Mutations in a minibinder designed against ribosomal protein eL30

A tyrosine in a surface loop, flanked by a lysine and a second tyrosine, marks the site studied here on eL30, a protein of the eukaryotic large ribosomal subunit. The binder is a 72-residue miniprotein. All structures and binding effects described below are predicted by computation, and none has been measured in a laboratory.

Target sequence: MVATKKTKKSLESINSRLQLVMKSGKYVLGYKQTLKMIRHGKVKLVILANNCPALRKSEVEYYAMLAKTGVHHYSGNNIELGTACGKYYRVCTLAIIDPGDSDIIRNMPEQTGEK

Starting binder sequence: GDEEEEESAEGILEFIRDIIPYLKIAIKRGDKEKIRKYTNYALRAIERARKNGIYDSFLEYALEFLLVVLNQ

Co-folded model of the target and the binder:
Amino acid sequence: MVATKKTKKSLESINSRLQLVMKSGKYVLGYKQTLKMIRHGKVKLVILANNCPALRKSEVEYYAMLAKTGVHHYSGNNIELGTACGKYYRVCTLAIIDPGDSDIIRNMPEQTGEK
Amino acid sequence: GDEEEEESAEGILEFIRDIIPYLKIAIKRGDKEKIRKYTNYALRAIERARKNGIYDSFLEYALEFLLVVLNQ
Repeated sequence: MVATKKTKKSLESINSRLQLVMKSGKYVLGYKQTLKMIRHGKVKLVILANNCPALRKSEVEYYAMLAKTGVHHYSGNNIELGTACGKYYRVCTLAIIDPGDSDIIRNMPEQTGEK
Repeated sequence: GDEEEEESAEGILEFIRDIIPYLKIAIKRGDKEKIRKYTNYALRAIERARKNGIYDSFLEYALEFLLVVLNQ
């Protein structure tokens, strides 16, 4: 019965899992590369920053739905997501192709209270 | 303003530039957690830029601003 901690620490725990993907997994960063990989059927999970433009967000969600790829709406902005990826540039959209050692896919069905 | 796929001089400088407004808002609101967070992000990016040999007067402005913030 320890599920109650998830809401308070979701951003921090996803950041740690994401860093492990960056170290041990395979991914692409950016809107165009994310859509390309979704269409090729190679994406296990898509992550969108909270300030992703609405039109871009809708398009990614649509293609992810067609490919049956999960989408996580990251609670931070593109600065925070870029930093979580270990980068010194903004990241609005990223696609995880291989989580490597990370359990990010297994622990990602949650979004901030959405059904 | 699109996100960069690879680290570049323009990408790092834009990253730092975009942090400054968020930091200014956090200071106005008195949000100590966000002030520390964004200051740390900017300082790390400035250090990275310098290690990559990026020389830009904006970096000097940003560092001076961050040092003032840290002394508050």

The tyrosine is target Y88, in the loop running from K87 to C92. Beside it lie target N77 and a helix bearing I79, E80 and T83. The binder meets this surface with helices 1 and 2 and an acidic N-terminal loop. Each mutant is made from, and compared with, the best design so far, which is initially the starting design.

1. R44->F puts an aromatic ring in place of a helix 2 arginine that only grazes target Y88. By the prediction, this is a loss for binding. The mutant cannot be placed on the target with confidence, so its contacts are unknown. A rigid, nonpolar ring may suit this spot less well than a flexible, charged chain.

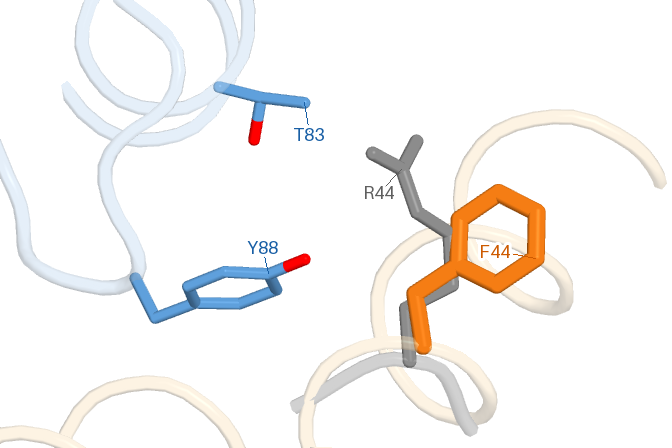
Binder mutation R44->F near target T83 and Y88, with the old side chain in gray, the new one in orange and target residues in blue. Each close-up shows one of several predicted models, with close polar atoms joined by dashes; the text follows the consensus of the predictions, so the two can differ.

2. Y38->I replaces a helix 2 tyrosine that hydrogen bonds to target N77 and E80. In terms of predicted binding, the variant is severely impaired. No reliable bound arrangement emerges. Isoleucine is shorter and has no hydroxyl, so the likely cause is the loss of both the reach and the polar group needed for these target residues.

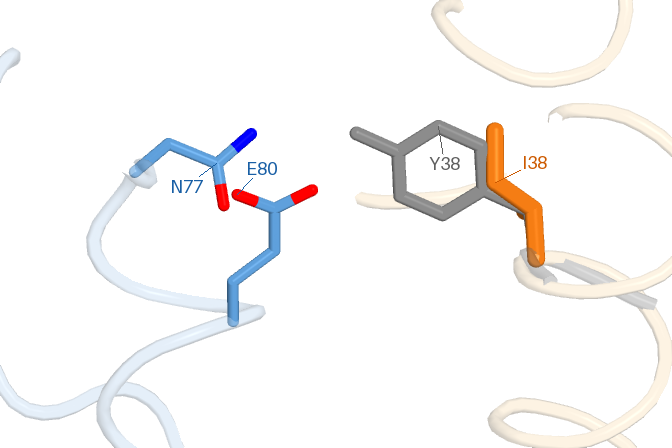
Y38->I with target N77 and E80, the mutant superimposed on the earlier design's pose.

3. A45->E introduces a longer, charged side chain in helix 2, where the alanine lies at the margin of contact with target Y88. The mutation is predicted to make the design bind far worse. The position of the mutant on the target is uncertain. There may be too little room for glutamate, and burying its charge against an aromatic ring would add to the cost.

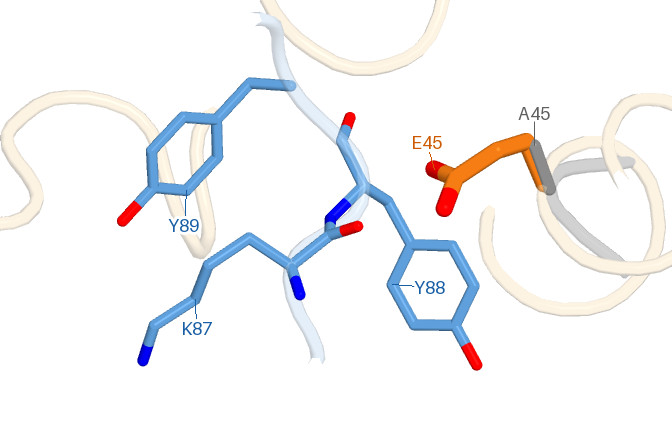
A45->E with target K87, Y88 and Y89, the mutant superimposed on the earlier design's pose.

4. R48->Y exchanges a helix 2 arginine that rests against target Y88 for a tyrosine. With this mutation, the starting design is predicted to be outperformed as a binder. The new ring also lies against target Y88, and binder I12 and R44 now join it there. Binder Y22 gains a hydrogen bond to target N77, while binder E5 loses one involving the backbone at target Y89. The aromatic side chain probably helps form a snugger enclosure for target Y88. This mutant becomes the best design so far, and R48->Y is carried forward.

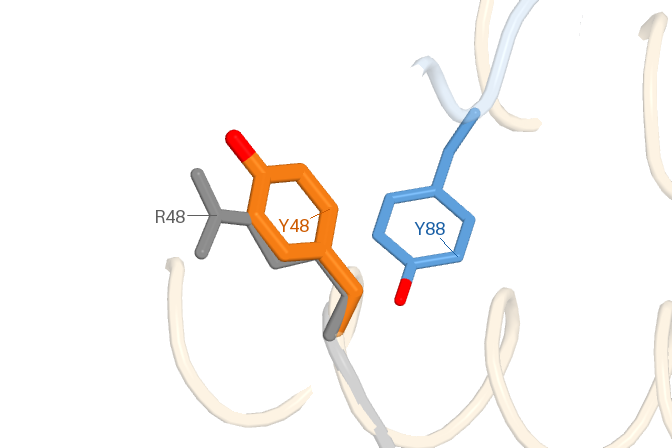
R48->Y beside target Y88.

5. E6->D shortens an acidic residue in the binder's N-terminal loop that only brushes target Y89. The calculation makes this a loss for binding. The aspartate remains just as marginal, but contacts shift elsewhere. Binder D2 gains a salt bridge to target R56, and binder E5 a backbone hydrogen bond to target R90. Binder I12 leaves target Y88, and binder Y22 loses its hydrogen bond to target N77. The gains in the loop apparently do not offset the losses along helix 1.

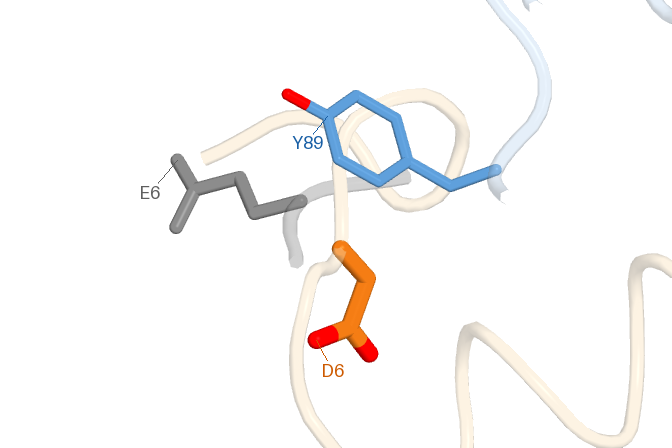
E6->D beside target Y89.

6. E7->R reverses the charge of a loop residue that lies against target Y89. Predicted binding is impaired in this variant. The arginine keeps the contact, but binder I12 again separates from target Y88, and the hydrogen bond from binder Y22 to target N77 disappears. A positive charge may be unwelcome near a target loop containing K87 and R90, although the local contacts do not establish this.

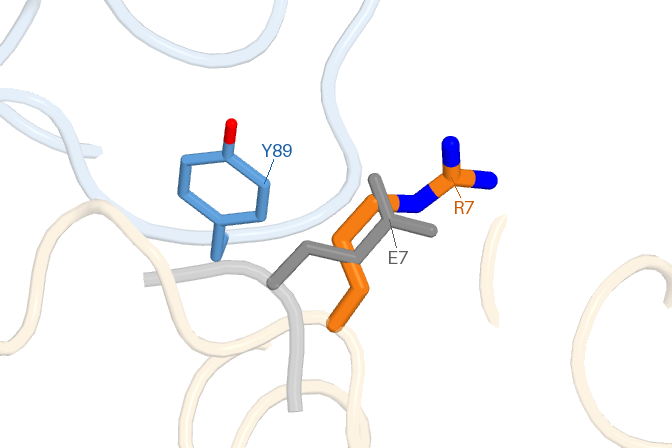
E7->R beside target Y89.

7. F15->L alters a helix 1 phenylalanine that is nestled among target I79, Y88, Y89 and R90. The design is expected to bind far worse as a result. No dependable model of the complex is obtained. Leucine is still hydrophobic, which suggests that this position needs the size and flat shape of a ring to span the target's helix and loop.

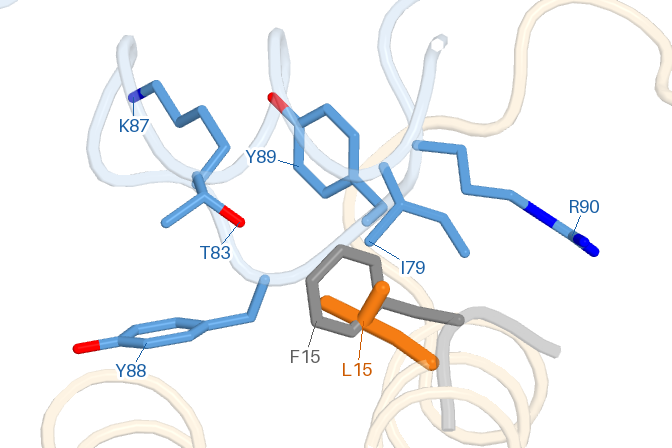
F15->L among target I79, T83, K87, Y88, Y89 and R90.

8. E14->K reverses the charge of a helix 1 glutamate that, in the best design so far, makes only glancing contact with target R90. That design is predicted to remain the better binder. The lysine finds no lasting partner on the target, and binder Y22 loses its hydrogen bond to target N77. Giving up even a marginal contact with target R90 may contribute, but the contacts offer no firm explanation.

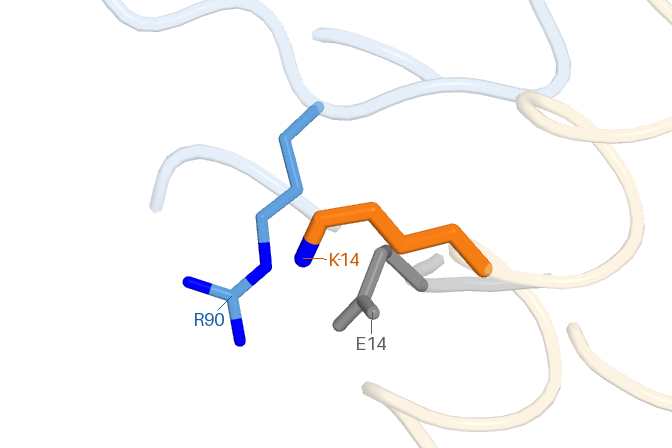
E14->K near target R90.

9. E14->R places the other strongly basic side chain at the same position, again replacing the glutamate at the edge of target R90. In the prediction, this is essentially neutral for binding. The arginine lies against target R90 despite their like charges. Flat guanidinium groups can stack, which may offset the repulsion in a way that lysine cannot. Charge alone therefore does not account for the results here, and E14 is retained.

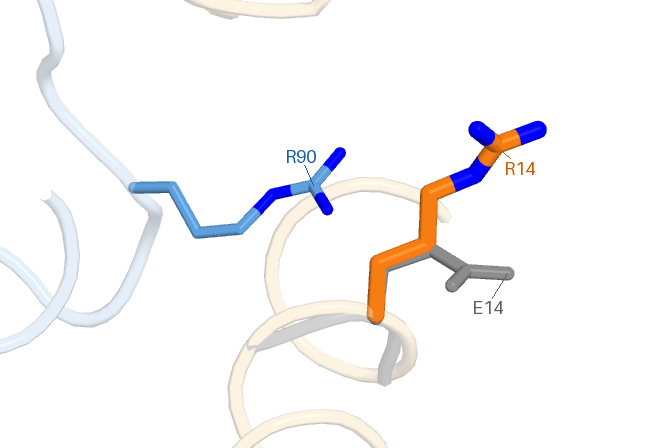
E14->R near target R90.

10. A45->M enlarges the helix 2 alanine, which now sits directly against target Y88. Computed binding is severely impaired, and the mutant has no well-defined placement on the target. Methionine is uncharged and flexible, yet it shares the fate of glutamate in mutant 3. Size is the common factor, suggesting that a small side chain here leaves room for the target's ring.

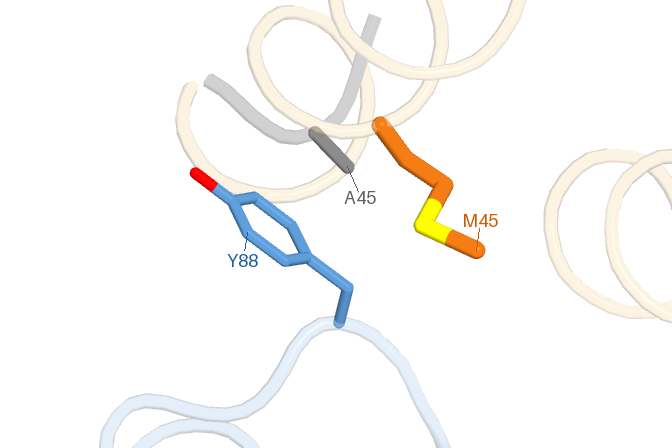
A45->M beside target Y88.

11. R44->I substitutes a branched hydrophobic residue for the helix 2 arginine, now in full contact with target Y88. The mutation is predicted to make the design bind worse. Isoleucine still touches target Y88, but binder I12 and A45 no longer do, and a new salt bridge between binder D2 and target R56 does not compensate. Together with mutant 1, this suggests that the long, flexible arginine fits beside the ring better than either nonpolar substitute.

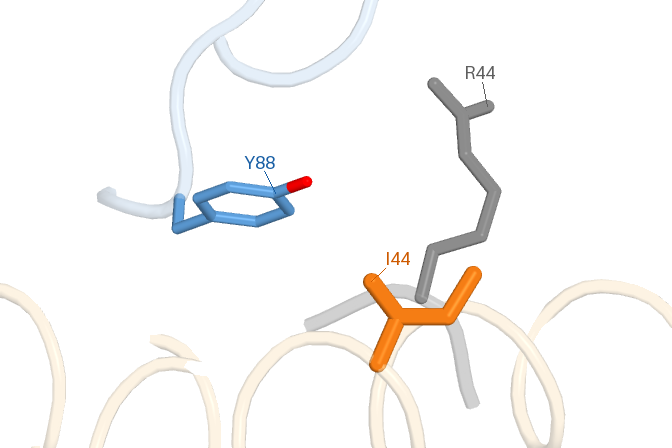
R44->I beside target Y88.

12. E3->D shortens a glutamate in the N-terminal loop that is only just within reach of target P53 and R56. The mutant is predicted to roughly match the best design so far. The aspartate makes no persistent contact with the target. The glutamate's contacts are tenuous in this design, so there is probably little to lose. The mutation is not carried forward.

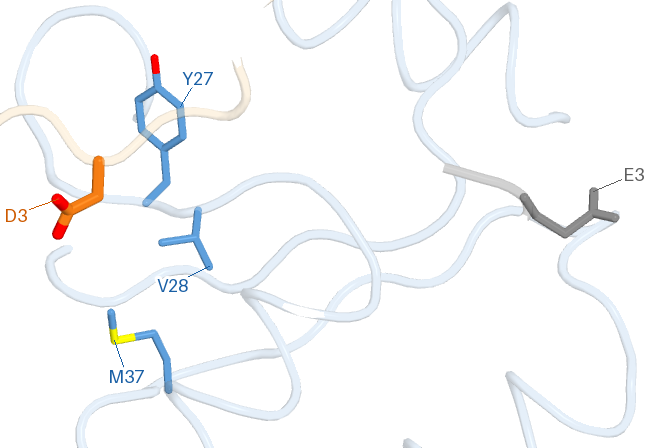
E3->D with target Y27, V28 and M37, the earlier binder superimposed on the mutant's pose.

13. F15->V puts a small, branched side chain in place of the helix 1 ring that contacts target I79, Y88, Y89 and R90. The prediction shows a large loss for binding. As with leucine, the bound position cannot be assigned reliably. Valine would fill even less of the space, and it is also less favorable in a helix.

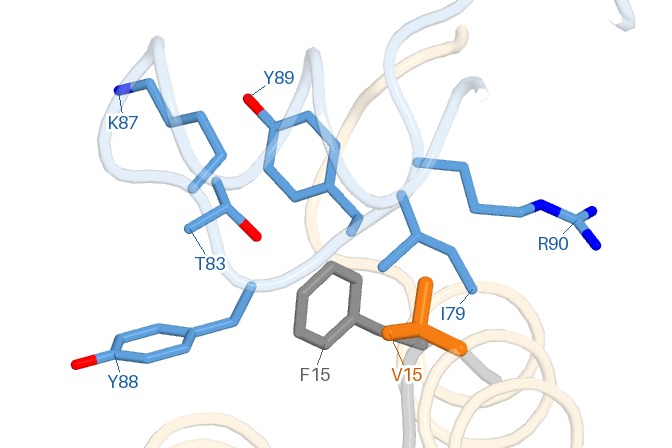
F15->V among target I79, T83, K87, Y88, Y89 and R90.

14. F15->Y adds a hydroxyl to the same ring, set among target I79, Y88, Y89 and R90. In terms of predicted binding, the variant is improved. Tyrosine preserves all of these contacts and adds a hydrogen bond to target T83. It thus appears to supply the aromatic bulk that leucine and valine lack while satisfying a nearby polar group. The mutant, carrying F15->Y/R48->Y, becomes the best design so far.

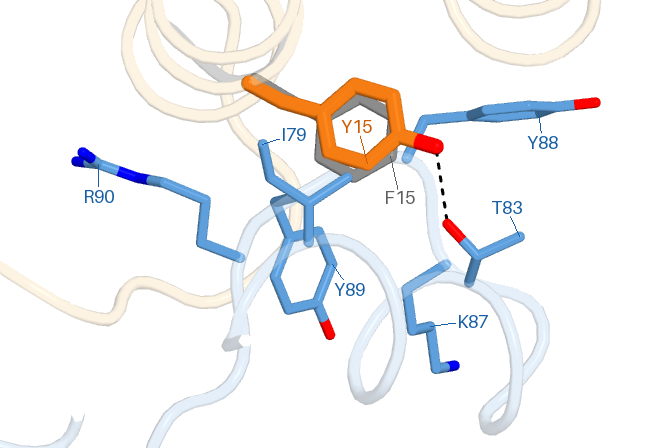
F15->Y among target I79, T83, K87, Y88, Y89 and R90.

15. K37->H replaces a helix 2 lysine that forms a salt bridge with target E80. The design is expected to bind much as before. Histidine, shorter and mostly uncharged, keeps no stable hold on the target, while binder E5 gains a contact with target L29. The salt bridge may contribute little, as is common for ion pairs exposed to water, and binder Y38 still engages target E80. K37 is retained.

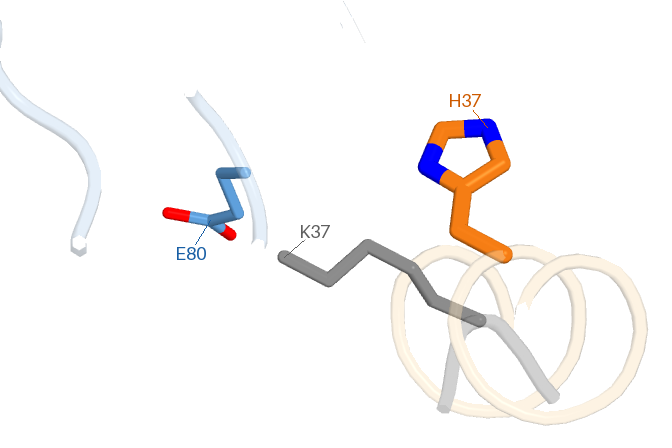
K37->H near target E80.

16. E4->G removes the side chain of a loop residue that only skims target R90. With this mutation, the best design so far is predicted to be outperformed. The glycine forms a backbone-to-backbone hydrogen bond with target R90. Binder G1 and D2 gain hydrogen bonds involving the backbone, to target R90 and N78 respectively, and binder E3 settles against target G30. Glycine permits backbone angles that are difficult for other residues, which probably lets the N-terminus lie closer to the target. E4->G is carried forward.

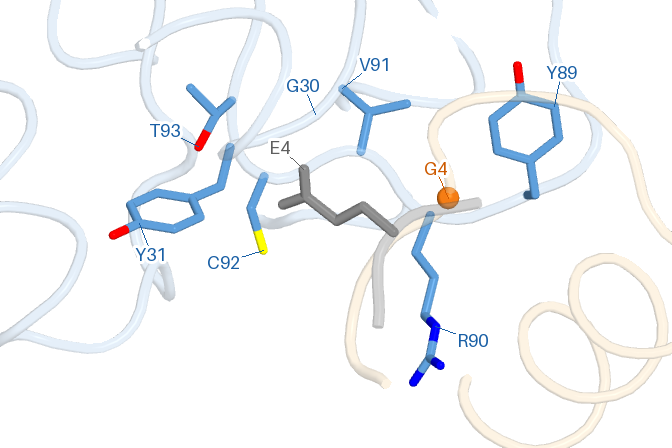
E4->G with target G30, Y31, Y89, R90, V91, C92 and T93.

17. Y41->F removes the hydroxyl from a helix 2 tyrosine that lies over target I79 and T83. The calculation shows no appreciable effect on binding. Phenylalanine keeps both contacts and also touches target E80. The ring, rather than the hydroxyl, seems to provide the useful interaction. Y41 is retained.

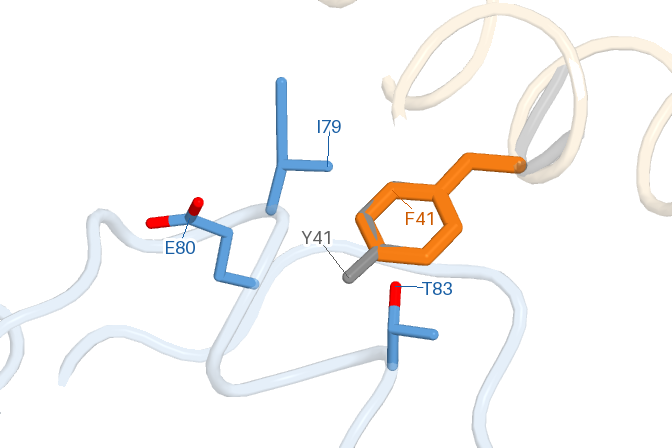
Y41->F beside target I79, E80 and T83.

The best design overall is mutant 16, which carries E4->G/F15->Y/R48->Y. It is predicted to bind far better than the starting design, and its interface is modelled with confidence.

Final binder sequence: GDEGEEESAEGILEYIRDIIPYLKIAIKRGDKEKIRKYTNYALRAIEYARKNGIYDSFLEYALEFLLVVLNQ

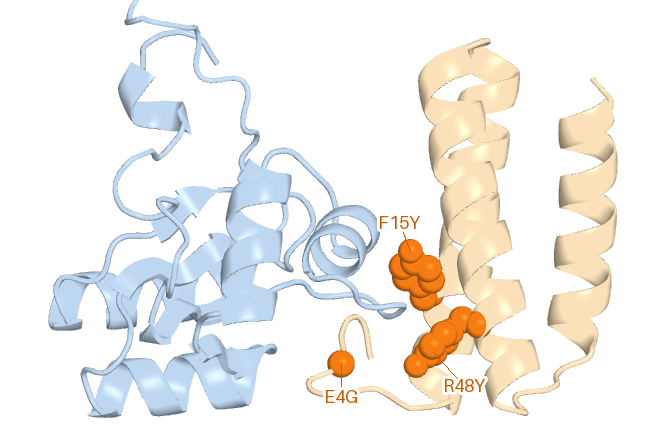
The final complex, with the target in pale blue, the binder in pale orange and the side chains that differ from the start as orange spheres.

The predictions favor a binder that encloses target Y88 and covers the neighboring helix at I79. Binder position 15 bridges these features and calls for an aromatic ring, preferably tyrosine, which also hydrogen bonds to target T83. Around target Y88, the preferred residues are tyrosine at binder position 48, arginine at 44 and a small alanine at 45, supported by binder I12. Binder I19, Y22 and Y41 cover target I79, and phenylalanine serves about equally well at 41. Tyrosine is favored at binder position 38, where it hydrogen bonds to target N77 and E80.

In the binder's N-terminal loop, the predictions favor glycine at position 4 and retention of the glutamates at 6 and 7. In the final model, binder E3 hydrogen bonds to the backbone of target Y31, C92 and T93, so its earlier tolerance of aspartate may no longer hold. Binder D2 and E3 pair with target R56, and binder E14 and D18 with target R90. Charged positions can be forgiving, since the binder accepts arginine at 14 and histidine at 37, though lysine at 14 is disfavored.

The largest predicted losses come from smaller aliphatic side chains at binder positions 15 and 38 and from larger side chains at 45. These are the main changes to avoid, followed by nonpolar replacements for binder R44.